# A nanobody against an archaeal KH domain-containing protein

Target, a KH domain-containing protein from Archaea: MAFFKDKTGVSPINCIGVNGSIIFVVESGSAKKAVGQNGEKVKAISSALKKDIKIVERGKTMEDTIEKFIYPIPFNSSKVVKGTLAILLKNPEDRKKLNGNGRKTLRQLRELVKMYHQNVRSVQLL

Starting nanobody: QVQLQESGGGLVQAGGSLRLSCAKSGRYLSLKAMGWFRQAPGKEREFVAAIAGLSDKTNYADSVKGRFTILRDKGMNTAYLQMNSLEPEDTAVYYCAAALTVVGGGLEYAFWGQGTQVTVSS

This is the structural model for those sequences.
């Protein structure tokens, strides 16, 4: 948290570590400042931490955040039921894109959406 | 230290083909997209093509559809622009660009290469 602000001048809302990646969640409008001119700020963080760095702007709703995070994969709807985030994909063939790399993207999304629904424990693609 | 480096530009006769490459140096950055822009003398920089990191979804400017193809490797460390049926109007400096984040208005292209000249003679 403090390291990110020191390097970027942006206070992250959240810092999420998943499988060798770190997701920094910032307020809407702050991503450009955090990335820096020609990416110099995020490059410094990536080199220092030696981890895959993602910067995500917080959406007004959970669906706004999902849309940005899984860009450009479209989905029709989402909801949380009994701790499971269910996402109805527009194109079923996109399941393999999201399930790839040991479901890394979906594990990251699970942790990311906890800022809207703390009880989310799994993600299901419909 | 992380930079985009273009290669493959040059002089070609009208109707010919060129393949541009863009290499991302540096590790630990997951890109949302890589793309190509171009700028002809006296004109504004314009979008040419882009390819997404999470999928192979591509976008093209209308002026290049059917003639140009954008490709990438699995890791999004290299993007390619195959340019076929080149016309003198394609003469420009071609810039590689990359987006790390999606913001309210779409992709934010924060990384830019130095450019490579493509010249198409009649």
């Amino acid at each position: 948290m403090a390291f990110f602000k020191d390097k970027t001048g942006v206070s992250p809302i959240n810092c999420i570590g998943v499988n060798g990646s770190i997701i920094f969640v910032v307020e809407s409008g702050s991503a450009k400042k955090a990335v820096g001119q020609n990416g110099e700020k995020v490059k410094a963080i990536s080199s220092a931490l030696k981890k895959d760095i993602k910067i995500v702007e917080r959406g007004k709703t959970m669906e706004d955040t999902i849309e940005k995070f899984i860009y450009p994969i479209p989905f029709n709807s989402s909801k949380v039921v009994k701790g499971t985030l269910a996402i109805l994909l527009k194109n079923p063939e996109d399941r393999k894109k999201l399930n790839g790399n040991g479901r890394k993207t979906l594990r990251q999304l699970r942790e990311l959406v906890k800022m809207y629904h703390q009880n989310v424990r799994s993600v299901q693609l419909l | 230290q992380v930079q985009l480096q273009e290669s493959g530009g040059g002089l070609v006769q009208a109707g010919g083909s060129l393949r541009l490459s863009c290499a991302k140096s540096g590790r630990y950055l997951s890109l949302k997209a890589m793309g190509w822009f171009r700028q002809a003398p006296g004109k504004e920089r314009e979008f040419v093509a882009a390819i997404a990191g999470l999928s192979d979804k591509t976008n093209y400017a209308d002026s290049v559809k059917g003639r140009f193809t954008i490709l990438r490797d699995k890791g999004m460390n290299t993007a390619y622009l195959q340019m076929n049926s080149l016309e003198p109007e394609d003469t420009a400096v071609y810039y590689c660009a990359a987006a790390l984040t999606v913001v309210g208005g779409g992709l934010e292209y924060a990384f830019w290469g130095q450019g490579t000249q493509v010249t198409v003679s009649s």

The site comprised the target's helical residues around Lys32, Val42 and Ser46, the Asp52–Glu57 strand, and the Lys68–Ile73 stretch. All structures and binding changes came from computer prediction, not laboratory measurement. Numbering runs sequentially along each chain. Mutations were always in the nanobody, and each mutant was built on and compared with the incumbent, the best design so far.

## CDR3 and the target's Lys32

The first mutant carried tryptophan in place of Val103 and asparagine in place of Ala110. It ranked lower. The indole added the target's Ala31, Lys32 and Val35 to valine's contact with Glu57, and Asn110 formed a backbone hydrogen bond with Gly39. These added contacts did not explain the decline.

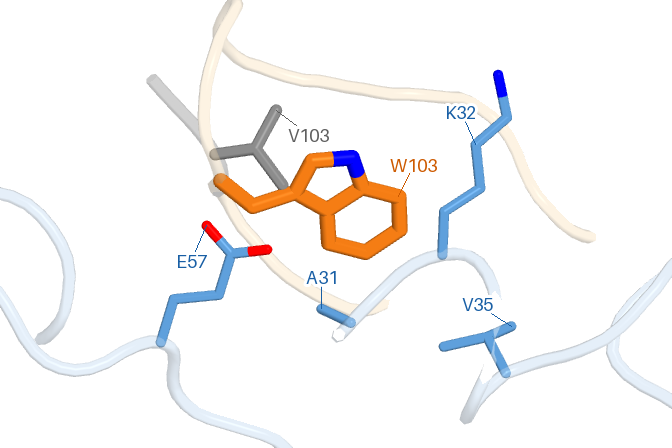
Tryptophan (orange) in place of Val103 (gray), with the target's Ala31, Lys32, Val35 and Glu57 (blue). In every panel, a dashed line is a polar contact in that particular model; some don't hold up in repeat predictions, and the text doesn't count them.

With glycine in place of Asp56 and aspartate in place of Glu108, predicted affinity held steady. Position 56 had no lasting contact before or after, and the shorter acid preserved the salt bridge to the target's Lys32.

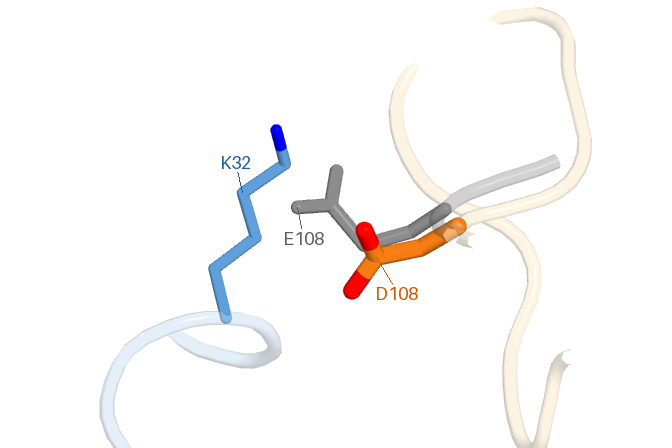
Aspartate in place of Glu108, with the target's Lys32.

## Position 29 and the Val42 helix

Glycine in place of Leu29, with leucine in place of Ser55, sent computed binding sharply down. Leu29 had rested on the target's Val42 and Ser46, and Ser55 on Pro72. The mutant could not be placed reliably, so lost packing in CDR1 and crowding in CDR2 were only possible explanations.

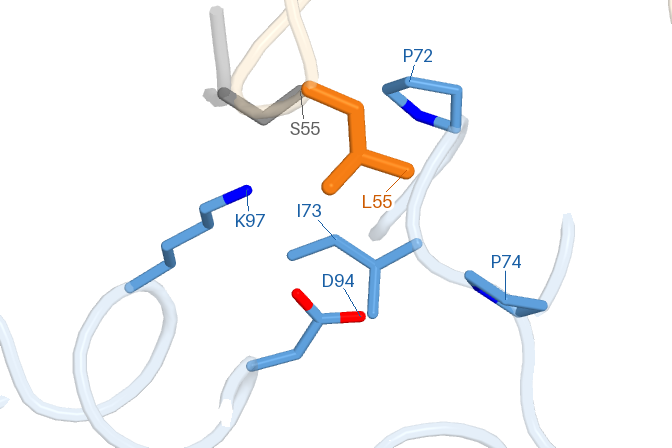
Leucine in place of Ser55, with the target's Pro72, Ile73 and Lys97.

Next came isoleucine in place of Leu29 and tyrosine in place of Glu108. Predicted affinity increased, making this the incumbent. Ile29 added the target's Lys43 to leucine's partners. Tyr108 gave up the salt bridge but lay against Lys32 and Val35, suggesting that lysine's hydrocarbon stem suited a ring.

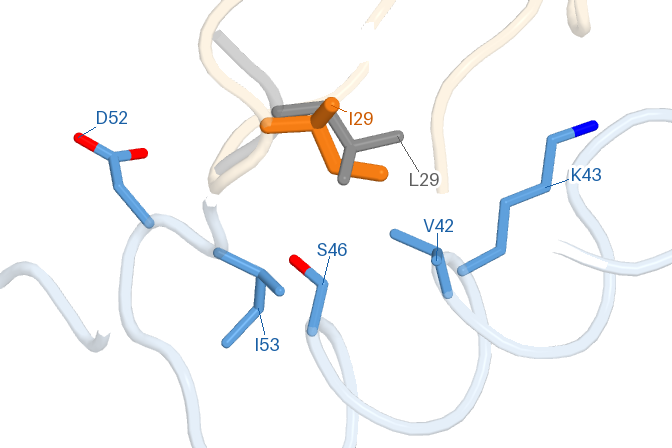
Isoleucine in place of Leu29, with the target's Val42, Lys43 and Ser46.

Valine in place of Ile29 and phenylalanine in place of Tyr108 left the ranking essentially unchanged. Val29 touched only the target's Val42, while Phe108 kept both of tyrosine's partners, so the hydroxyl seemed dispensable.

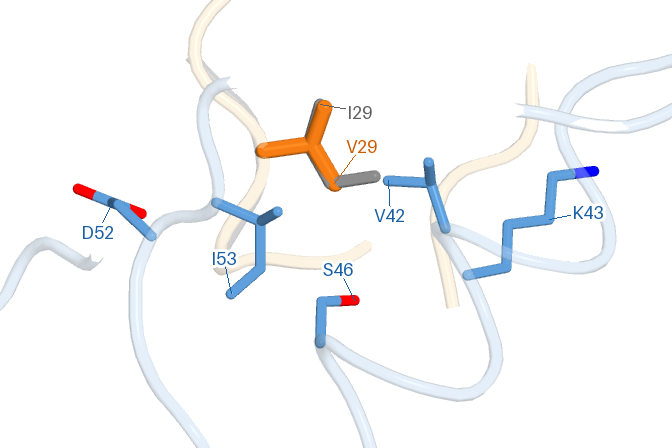
Valine in place of Ile29, with the target's Val42, Lys43 and Ser46.

A mutant with leucine in place of Ile29 and isoleucine in place of Val103 ranked about level. Leu29 met the target's Ser46 and bonded to Asp52 through its backbone; Ile103 kept Lys32 and Glu57. Tolerating the return of leucine hinted that Tyr108 had supplied the earlier gain.

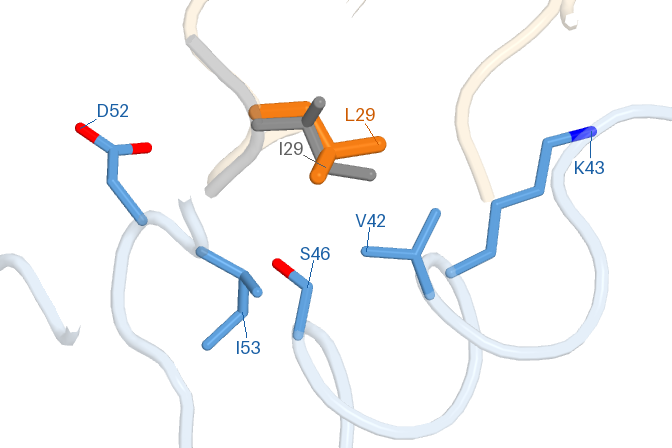
Leucine in place of Ile29, with the target's Val42, Ser46 and Asp52.

## CDR3 and the Asn38 loop

Isoleucine in place of Thr101, with serine in place of Phe111, was inferior by the score. Ile101 traded a hydrogen bond to the target's Ile55 backbone for packing on Ala31, Val35 and Ile55. Ser111 bonded to the Asn38 backbone but lost the ring's contacts with Gly39 and Lys43. The binder's Ile29 and Leu100 also lost packing, perhaps adding to the cost.

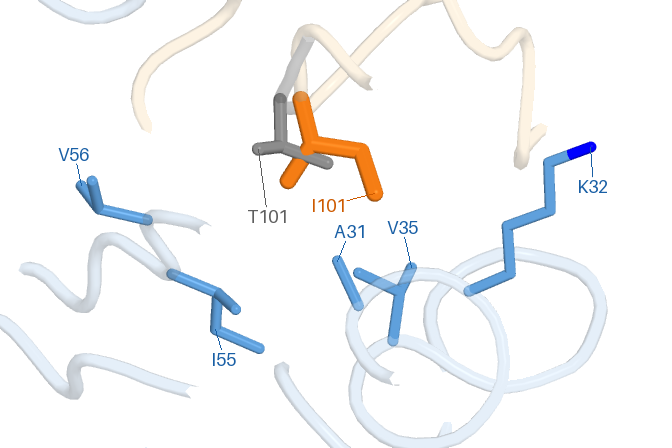
Isoleucine in place of Thr101, with the target's Ala31, Val35 and Ile55.

Given asparagine in place of Arg27 and tryptophan in place of Phe111, predicted affinity decreased. Asn27 gained a backbone hydrogen bond to the target's Ser46, which arginine had only grazed. Trp111, like serine, exchanged Lys43 for Asn38, and the binder's Ile29 again lost contacts. Phenylalanine may have seated this region better than either replacement.

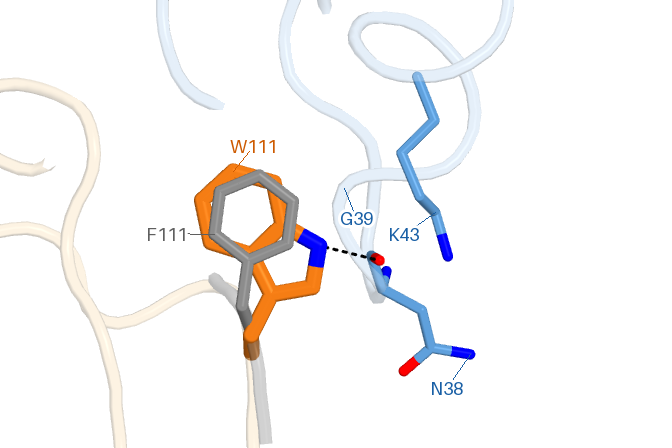
Tryptophan in place of Phe111, with the target's Asn38, Gly39 and Lys43.

## Tyr71 and the Asp52–Glu57 strand

Tryptophan in place of Val102 and phenylalanine in place of Gly105 made little difference to computed binding. Trp102 met the target's Lys68 and Tyr71, as valine had, and Phe105 found no stable partner. The extra bulk apparently had nothing to fill.

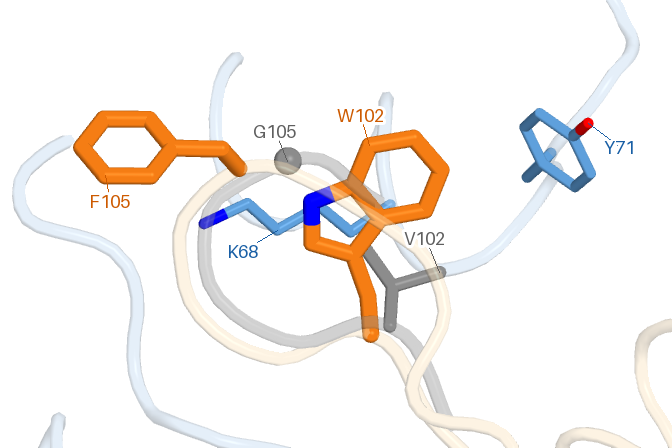
Tryptophan in place of Val102 and phenylalanine in place of Gly105, with the target's Lys68 and Tyr71.

The mutant with arginine in place of Ser30 and glutamine in place of Thr101 ranked much lower. Ser30 had touched the target's Lys54, and Thr101 had bonded to Ile55. No dependable complex emerged, though arginine might have repelled the lysine, or glutamine fitted poorly among nonpolar neighbors.

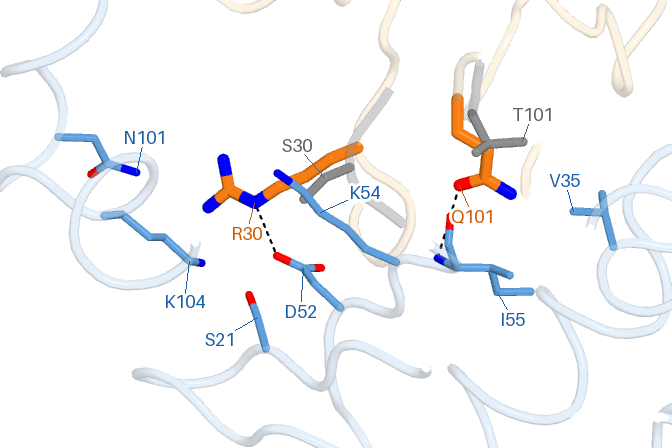
Glutamine in place of Thr101 and arginine in place of Ser30, with target residues including Val35, Asp52, Lys54 and Ile55.

With valine in place of Thr101 and alanine in place of Gly104, computed binding went up, and both mutations entered the incumbent. Valine, threonine's nonpolar counterpart, exchanged the hydrogen bond for packing on the target's Ala31 and Ile55. Ala104, like glycine, only brushed Glu57, while the binder's Ser30 gained a backbone bond to Ile53. Valine was the likelier contributor, although the similar Ile101 had ranked lower when paired with Ser111.

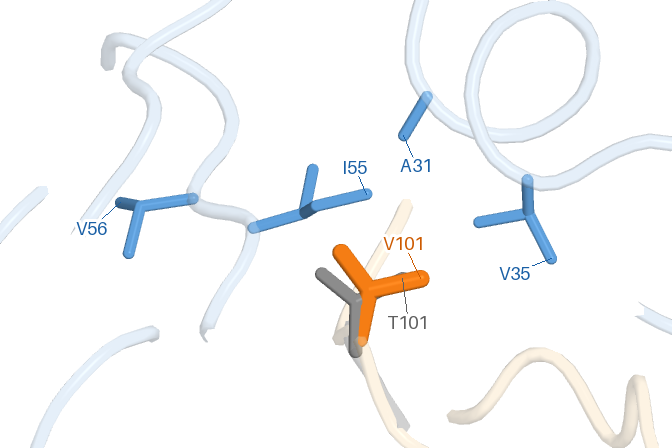
Valine in place of Thr101, with the target's Ala31, Val35 and Ile55.

## CDR1 and the Lys50 loop

Arginine in place of Tyr28, together with phenylalanine in place of Leu54, ranked lower. Arg28 retained the target's Lys50, Lys51 and Ile53 but lost the Asp52 bond and put positive charge near two lysines, a possible penalty. Phe54 added Thr105 to leucine's partners, Ile70 and Ile73.

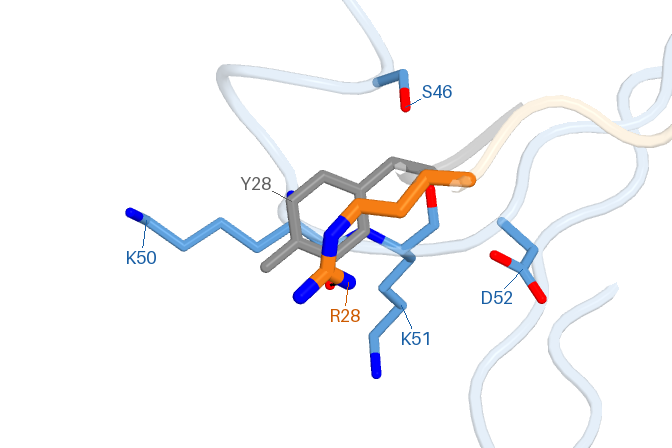
Arginine in place of Tyr28, with the target's Ser46, Lys50, Lys51 and Asp52.

Predicted affinity decreased steeply with glutamate in place of Tyr28 and methionine in place of Leu107. Met107 stayed on the target's Tyr71, but Glu28 lost tyrosine's packing and backbone bonds, and the binder's Ser30 released Ile53. Neither charge served at position 28, suggesting that the ring helped hold CDR1 against the strand.

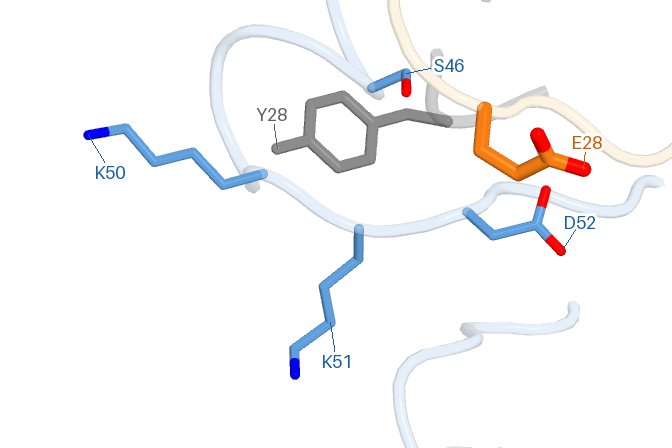
Glutamate in place of Tyr28, with the target's Ser46, Lys50, Lys51 and Asp52.

## The Ile55 and Pro72 surfaces

Glycine in place of Ser55, with aspartate in place of Val101, was far inferior by the score. Gly55 lost the target's Pro72 and scarcely reached Lys97. Asp101 left Ala31 and Ile55 for a salt bridge with Lys54, while the binder's Val102 and Val103 lost their packing. The charge may have pulled CDR3 out of position.

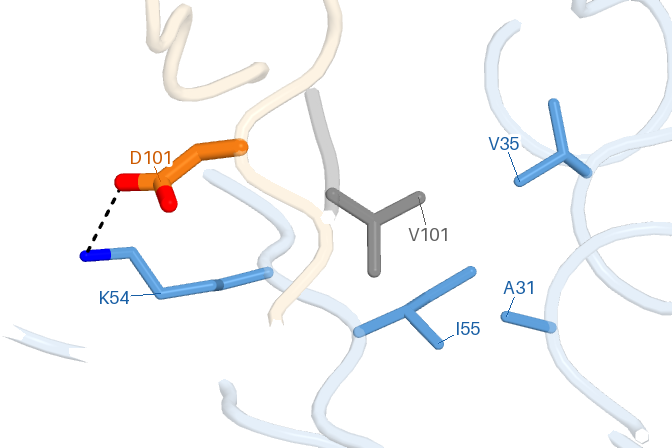
Aspartate in place of Val101, with the target's Ala31, Val35, Lys54 and Ile55.

Methionine in place of Leu100 and phenylalanine in place of Tyr108 ranked higher and became the incumbent. The longer, flexible methionine kept the target's Val35 and Val42 and also reached Ile53, Lys54 and Ile55. Phe108 retained tyrosine's contacts and had appeared in a neutral mutant, so methionine probably drove the gain.

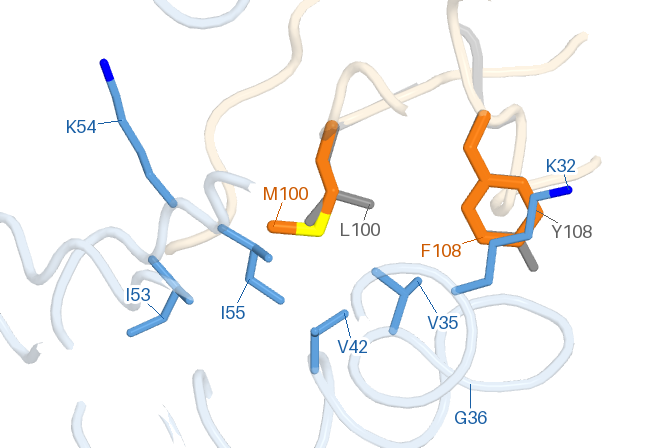
Methionine in place of Leu100 and phenylalanine in place of Tyr108, with the target's Lys32, Val35, Val42, Ile53 and Ile55.

With asparagine in place of Ser55 and glutamine in place of Ala110, computed binding went far down. Asn55 kept the target's Pro72 but exchanged Lys97 for Ile73. Gln110 pressed on Val35, which alanine had merely skimmed, and the binder's Met100 lost Lys54 and Ile55. Either larger side chain might have shifted the nanobody.

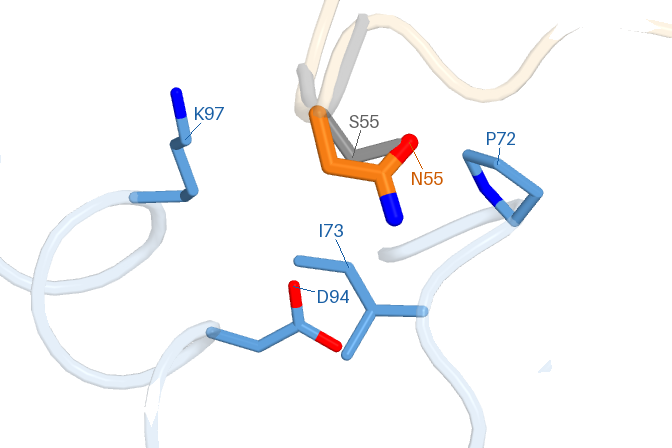
Asparagine in place of Ser55, with the target's Pro72, Ile73 and Lys97.

## What the target asks of a binder

The best design carried Ile29, Met100, Val101, Ala104 and Phe108. It ranked far above the start, with a confidently predicted interface.

Final nanobody: QVQLQESGGGLVQAGGSLRLSCAKSGRYISLKAMGWFRQAPGKEREFVAAIAGLSDKTNYADSVKGRFTILRDKGMNTAYLQMNSLEPEDTAVYYCAAAMVVVAGGLFYAFWGQGTQVTVSS

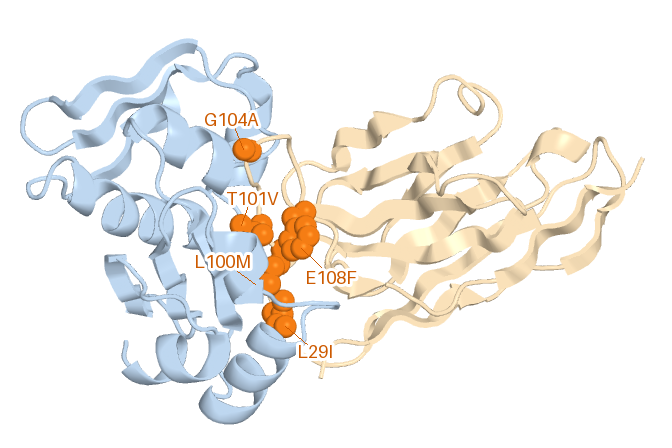
The final complex, with the target pale blue, the nanobody pale orange and mutated side chains as orange spheres.

The predictions favored nonpolar packing by CDR3: methionine at 100 spanning the target's Val42 and Ile55, valine at 101 against Ala31, an aromatic ring at 108 over Lys32 and Val35, and phenylalanine at 111 beside Lys43. In CDR1 they favored tyrosine at 28, an aliphatic residue at 29, and backbone pairing with the target's Ile53.

They argued for keeping Ser55 and Ala110, and against charge at 28, 30 or 101, although paired mutations left individual blame uncertain. Added bulk at 102, 103 or 105 brought no predicted benefit, and despite the target's many lysines, the best design needed no salt bridge.